User: The target is a HicA-family addiction module toxin from Cysteiniphilum: MITMPVSAKFVLNELLKNGWQLARVTGSHHILKKNDITIALPVHGSKDLKLGLLKDIEKKSKIKFKK

The starting nanobody, numbered sequentially along its chain, is: QVQLVESGGGLVQAGGSLRLSCAASGITDNLYYMGWYRQAPGKERELVAGILFKLDLTYYADSVKGRFTISRDNAKNTVYLQMNSLKPEDTAVYYCAALLKDSDAGNYWGQGTQVTVSS

Predicted complex (target, then binder):
Amino acid sequence: MITMPVSAKFVLNELLKNGWQLARVTGSHHILKKNDITIALPVHGSKDLKLGLLKDIEKKSKIKFKK
Amino acid sequence: QVQLVESGGGLVQAGGSLRLSCAASGITDNLYYMGWYRQAPGKERELVAGILFKLDLTYYADSVKGRFTISRDNAKNTVYLQMNSLKPEDTAVYYCAALLKDSDAGNYWGQGTQVTVSS
């Protein structure tokens, strides 16, 4: 199984394009909201997300992320 | 105190263009995001376009991509929305939004500017 890395910045962009609202930013911690669902996303420049967090975000958002 | 003032709305025929402006005042050095949302009668408010200043990231809803362009004037804490090839379905009240980094205030919203596209 090959897991392709996905940057936090790319995921942020895709969430925003799909109607998620950026509600708060503290340090690197971005809070996005849609339909009473909240996603917390750490964004450190172009660093990739850890796989576990990516999968959690995919479940909550119903979006599959690929570059 | 942060205030957002939108301008540039109006009535235009389909295929026409409009340019919206949103000026932010009361900002310190922590402005992180500015963008545009719209709400048509009987519909939910939806994202149109936005800029995340520190990440140098612009984004657009799929429905406006290629037709609308968001830009900024760094000297004035102002963003613009150039709307080309307007369609009747673009008719809505357009709202400016802003978010400050490391603030508990949440999003600030303007009062809105009406855009009406006639066929």

Expert: All structures and outcomes here are computed predictions of how the two proteins meet, not measurements.

User: The first candidate combines L55A and D104S. L55, in the binder's CDR2, contacts target V43 and makes a backbone hydrogen bond to target K9. D104, in CDR3, forms a salt bridge with target R24. Is this a predicted upgrade or downgrade for binding?

Expert: A downgrade. A55 keeps no steady contact, S104 only grazes R24, and binder L57 loses K9. Either the lost packing or the lost charge pair could be responsible. The starting design remains the template.

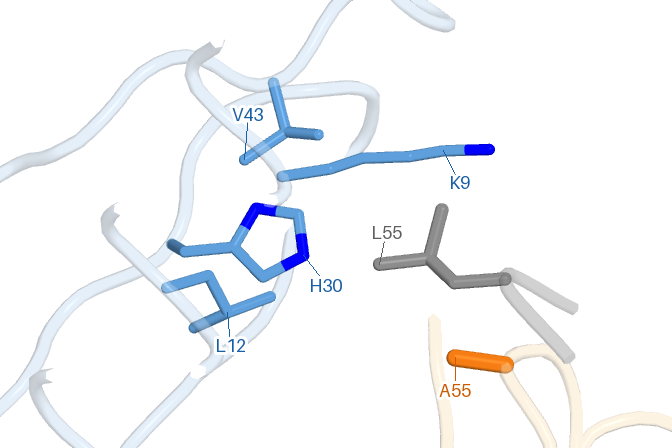
L55A near target K9, L12, H30 and V43, with the old side chain gray, the new one orange and target residues blue. Only one of the repeated predictions is pictured each time, with dashes for its possible hydrogen bonds; the text goes by what most predictions agree on, which may be fewer bonds.

User: Next come K101V and N107Y, both in CDR3. K101 lies against target V25 and G27, and N107 hydrogen-bonds to the backbone of target L22. Which way, if any, does predicted binding move?

Expert: Upward. V101 retains V25, while Y107 keeps the hydrogen bond and also packs against L22, though binder L99 loses target A23 and R24. The ring may help by covering a hydrophobic side chain, but the swaps cannot be credited separately. Both enter the template.

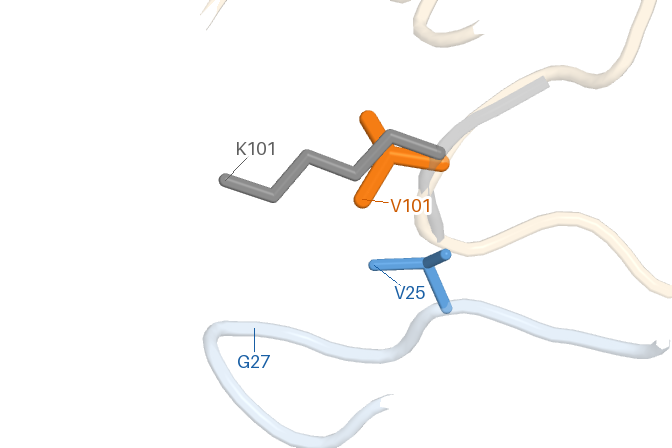
K101V beside target V25 and G27.

User: What about D102E with D104P? Binder D102 hydrogen-bonds backbone to backbone with target V25, and also to the backbone of G27. D104 pairs with target R24. Would the modelled grip loosen?

Expert: Yes, it loosens. E102 keeps both bonds and reaches target T26, but P104 has no lasting contact and binder V101 loses V25. Proline may constrain the loop awkwardly, though either swap could be at fault.

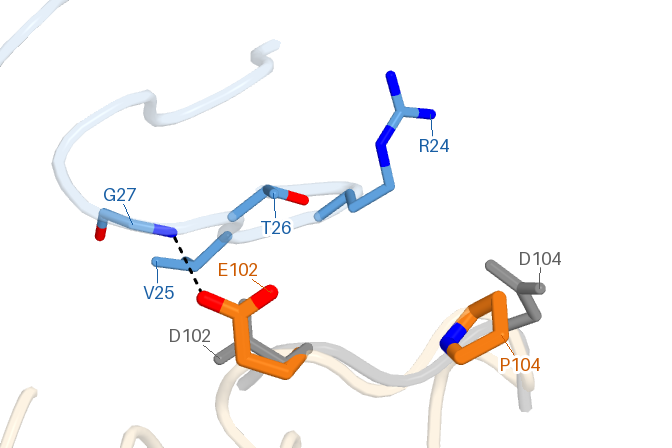
D102E and D104P with target R24, V25, T26 and G27.

User: Consider L55E with L100Q. Binder L55 meets target K9 and V43, while L100 in CDR3 only brushes target V25. Is the prediction a gain, a loss or neutral?

Expert: A loss. E55 keeps the K9 backbone bond and adds a hydrogen bond to target H30, but gives up V43. Q100 still only brushes V25. Both candidates that replace L55 lose V43, which hints that this hydrophobic contact matters, although each has a second swap.

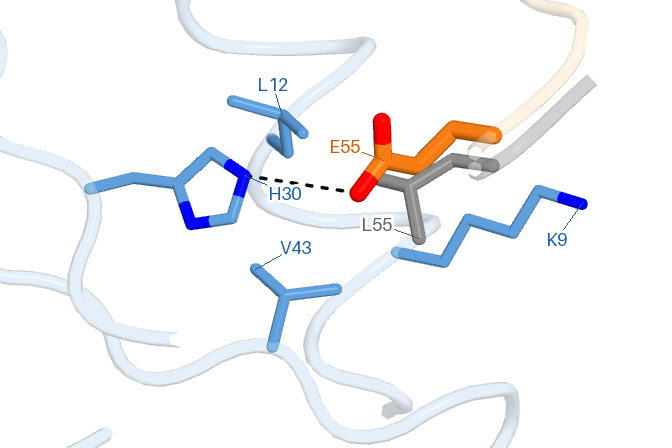
L55E among target K9, L12, H30 and V43.

User: D104T alone replaces the binder's salt-bridge partner for target R24. Is predicted binding better, worse or tied?

Expert: Tied, so the template keeps D104. T104 makes no steady contact, suggesting that the bridge adds little, perhaps because water competes for both charges. Its loss alone seems unlikely to explain the earlier setbacks.

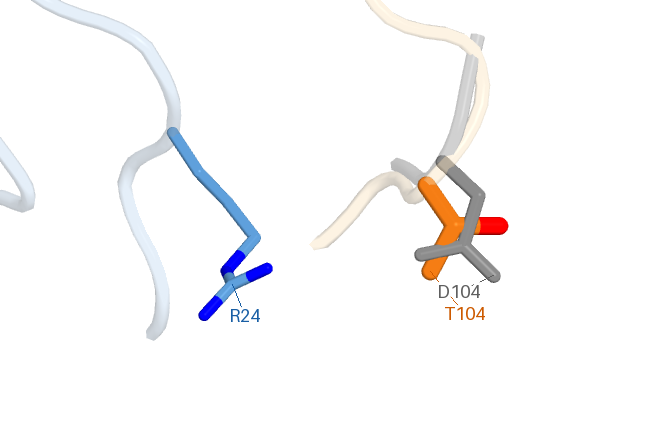
D104T near target R24.

User: L100S shrinks the binder leucine that grazes target V25. Is that expected to be an upgrade or a downgrade?

Expert: Neither; it is a sideways move, and L100 stays. Serine makes equally faint contact, so this side chain probably contributes little to the interface.

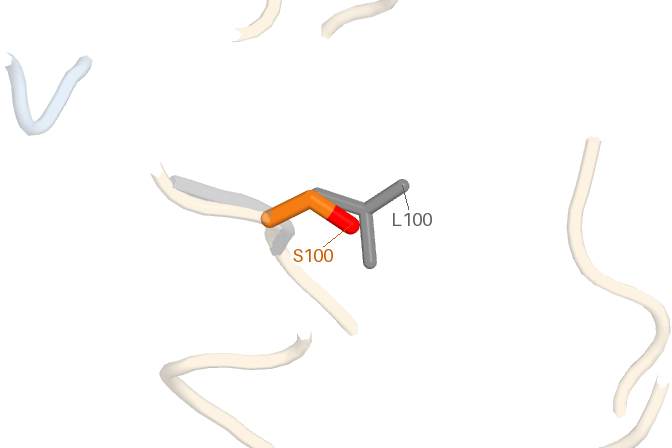
L100S, with no target residue close enough to draw.

User: One position earlier in CDR3, L99 rests against target L22. In what direction, if any, does L99N move predicted binding?

Expert: Sharply downward. The complex has no reliable predicted arrangement. Asparagine is close to leucine in size but polar, so it probably spoils a hydrophobic contact with the target's strand.

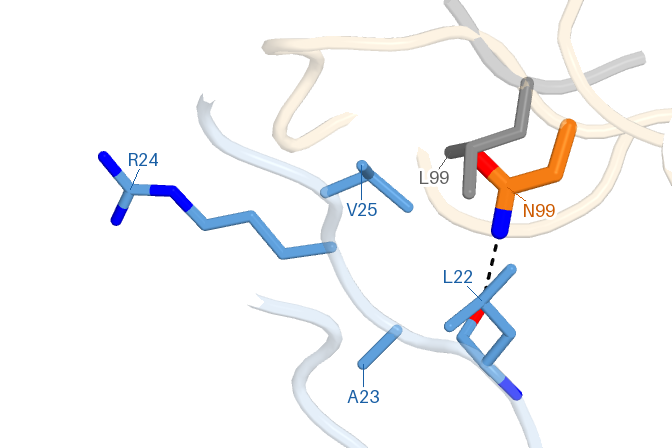
L99N beside target L22, A23, R24 and V25.

User: D56S changes a CDR2 residue with no steady target contact. Would the binder lose grip in the prediction?

Expert: No, its grip stays about the same, and D56 is kept. Serine makes no lasting contact either, so the negative charge appears dispensable.

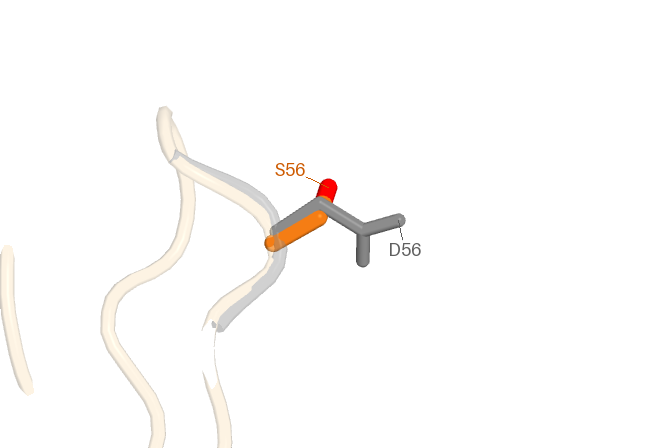
D56S, with no target residue within drawing range.

User: Binder V101 sits against target V25. Does V101R count as a predicted gain, a loss or neutral?

Expert: A gain, and R101 joins the template. Arginine also packs against V25, which its long hydrocarbon stem allows, but no new contact appears to explain the improvement.

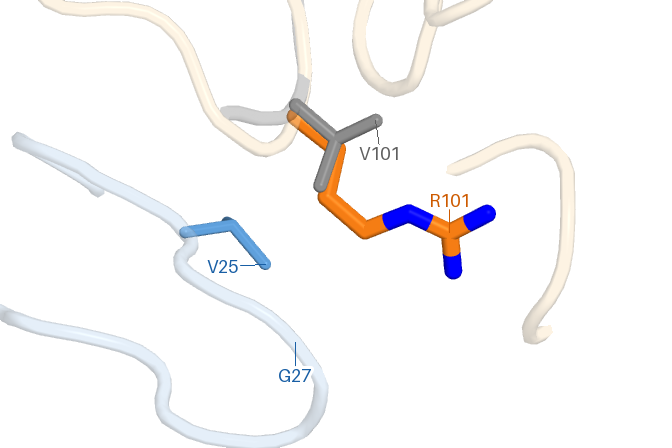
V101R beside target V25 and G27.

User: Now D56R accompanies L99N. Binder D56 has no regular partner, and L99 contacts target L22. Is the predicted result better, worse or a tie?

Expert: Much worse, with no dependable placement on the target. L99N does the same alone, so it is probably enough to account for this, and the effect of R56 is unknown.

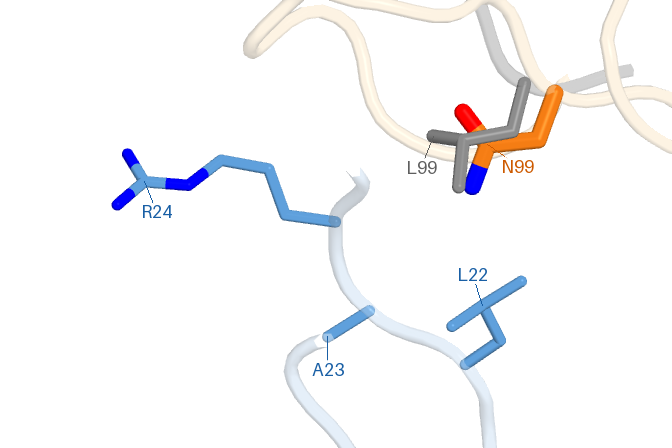
L99N with target L22, A23 and R24.

User: L52 in CDR2 lightly touches target L12, L16, L22 and H30. Is L52K a predicted upgrade or downgrade?

Expert: A large downgrade, leaving the binding position uncertain. Lysine would bring a charge into a patch of three target leucines, where it probably sheds water without finding a compensating partner.

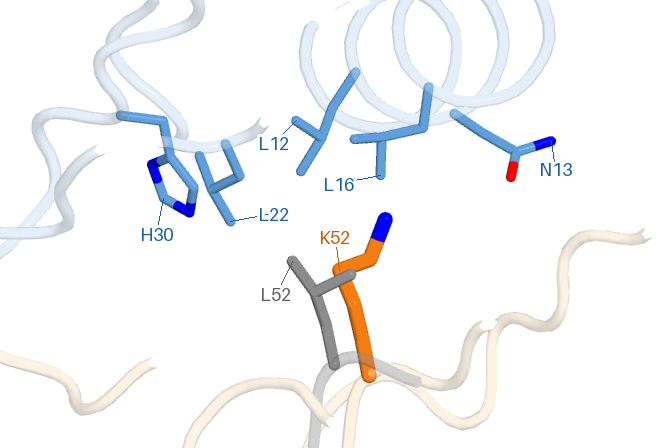
L52K facing target L12, N13, L16, L22 and H30.

User: Binder R101 leans on target V25. Where does R101Y take predicted binding?

Expert: Steeply downward. Y101 packs against V25 and G27 and hydrogen-bonds to the G27 backbone, so the contacts do not explain the drop. More contacts need not mean a better design.

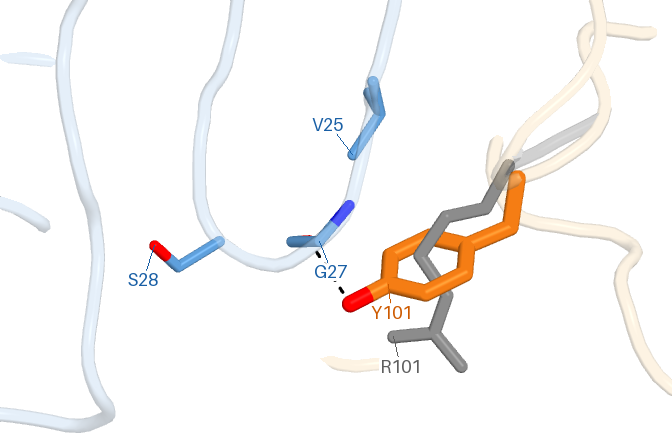
R101Y near target V25, G27 and S28.

User: Suppose Y32F is combined with R101Y. Y32, in CDR1, contacts target L22, V25 and H30 and hydrogen-bonds to H30, while binder R101 meets V25. Would the modelled grip weaken?

Expert: Yes, greatly, and no convincing bound structure emerges. Phenylalanine lacks the hydroxyl that likely bonds to H30, but R101Y is already very damaging, so the cost of Y32F is unclear.

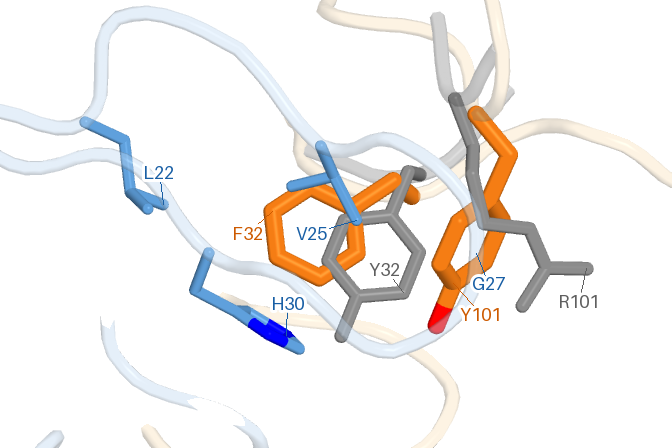
Y32F and R101Y with target L22, V25, G27 and H30.

User: L57 in CDR2 lies along target K9, L12 and N13. Is L57D a gain, a loss or neutral for computed binding?

Expert: A heavy loss, with the complex no longer confidently placed. Despite the nearby positive K9, this helix face seems to need nonpolar packing, which a short, charged aspartate cannot supply.

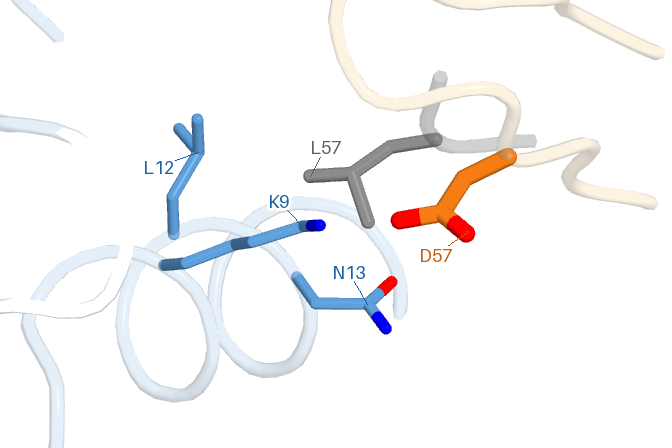
L57D against target K9, L12 and N13.

User: Take D104N with Y107W. Binder D104 bridges to target R24, and Y107 packs against target L22 while bonding to its backbone. Is the prediction better, worse or tied?

Expert: Far worse. N104 has no stable contact. W107 keeps both interactions with L22, but binder Y32 loses its hold on that residue. Since D104T is tolerated, tryptophan is the likelier cause, though this pair cannot establish that.

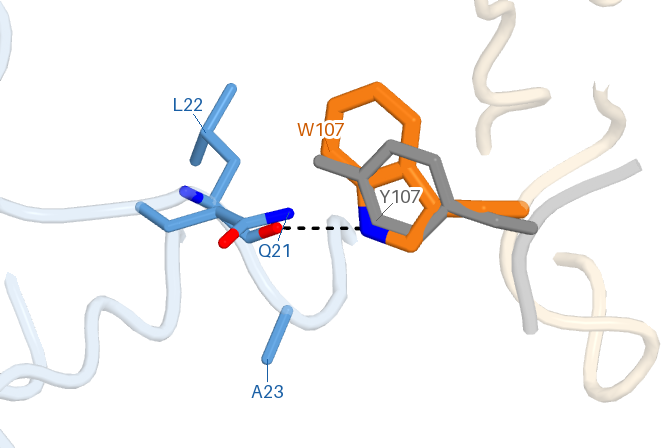
Y107W near target Q21, L22 and A23.

User: And Y107W alone, replacing the binder tyrosine on target L22: a predicted upgrade or downgrade?

Expert: A large downgrade, so this swap is damaging by itself. Again W107 retains its contacts while binder Y32 loses L22. The larger ring may disturb how neighboring residues fit around that leucine.

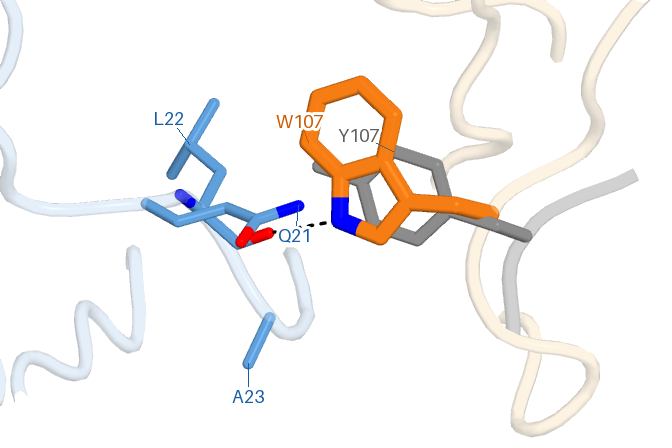
Y107W alone, beside target Q21, L22 and A23.

User: L52W enlarges the binder residue that skims target L12, L16, L22 and H30. Which way, if any, does predicted binding shift?

Expert: Upward, and W52 enters the template. It packs against all three leucines and hydrogen-bonds to H30, probably filling space that leucine leaves open. Its neighbors adjust: binder Y33 takes over from Y32 on target L22, and D56 takes over the K9 backbone bond from L55. Binder L57 loses target N13, while T58 gains a backbone bond to it. Y32 leaves L22 here too, so that change is not always harmful.

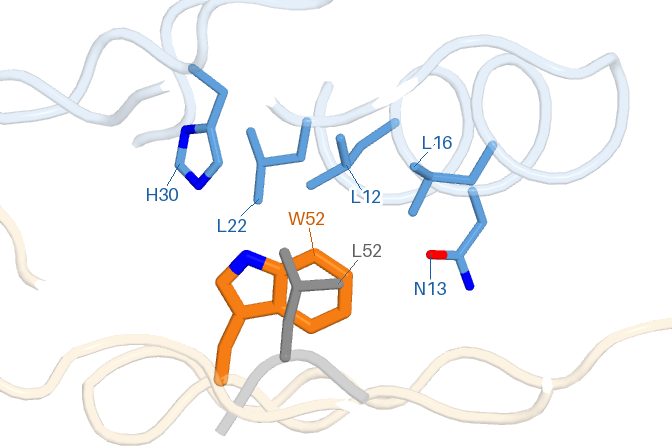
L52W among target L12, N13, L16, L22 and H30.

User: Which design is best overall?

Expert: The one carrying L52W, K101R and N107Y, with a confidently modelled interface and far better predicted binding than the start: QVQLVESGGGLVQAGGSLRLSCAASGITDNLYYMGWYRQAPGKERELVAGIWFKLDLTYYADSVKGRFTISRDNAKNTVYLQMNSLKPEDTAVYYCAALLRDSDAGYYWGQGTQVTVSS

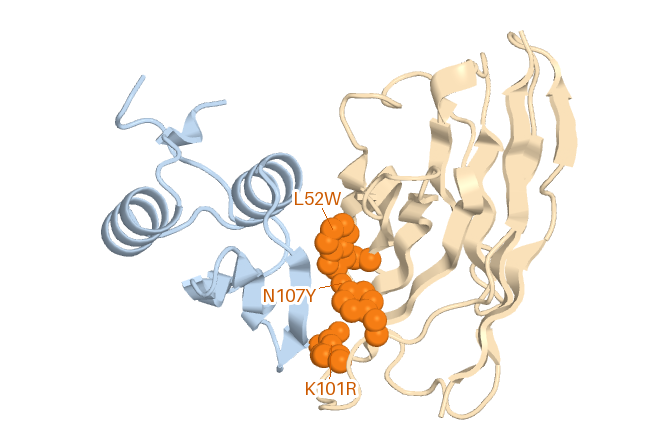
The final complex, with the target pale blue, the binder pale orange and side chains that differ from the start as orange spheres.

User: What does this target want from a binder?

Expert: The predictions favor hydrophobic cover over the target's helix and adjoining strand. On the binder, that means tryptophan at 52 for the leucine patch and H30, leucine at 57 against the helix, and leucine at 99 against target L22. At 107, tyrosine fits where tryptophan does not. At 101, beside target V25, arginine does better than valine and much better than tyrosine.

The best design also retains Y32 on target H30, L55 on V43, and D102 bonding to the backbone of V25 and G27, though none is changed in isolation. Binder positions 56, 100 and 104 each tolerate a small polar residue, and the salt bridge to target R24 appears optional.

The predictions disfavor charge at 52 or 57, a polar residue at 99, and added bulk as a general rule: a large ring helps at 52, where there seems to be room, but hurts when it replaces R101 or enlarges Y107.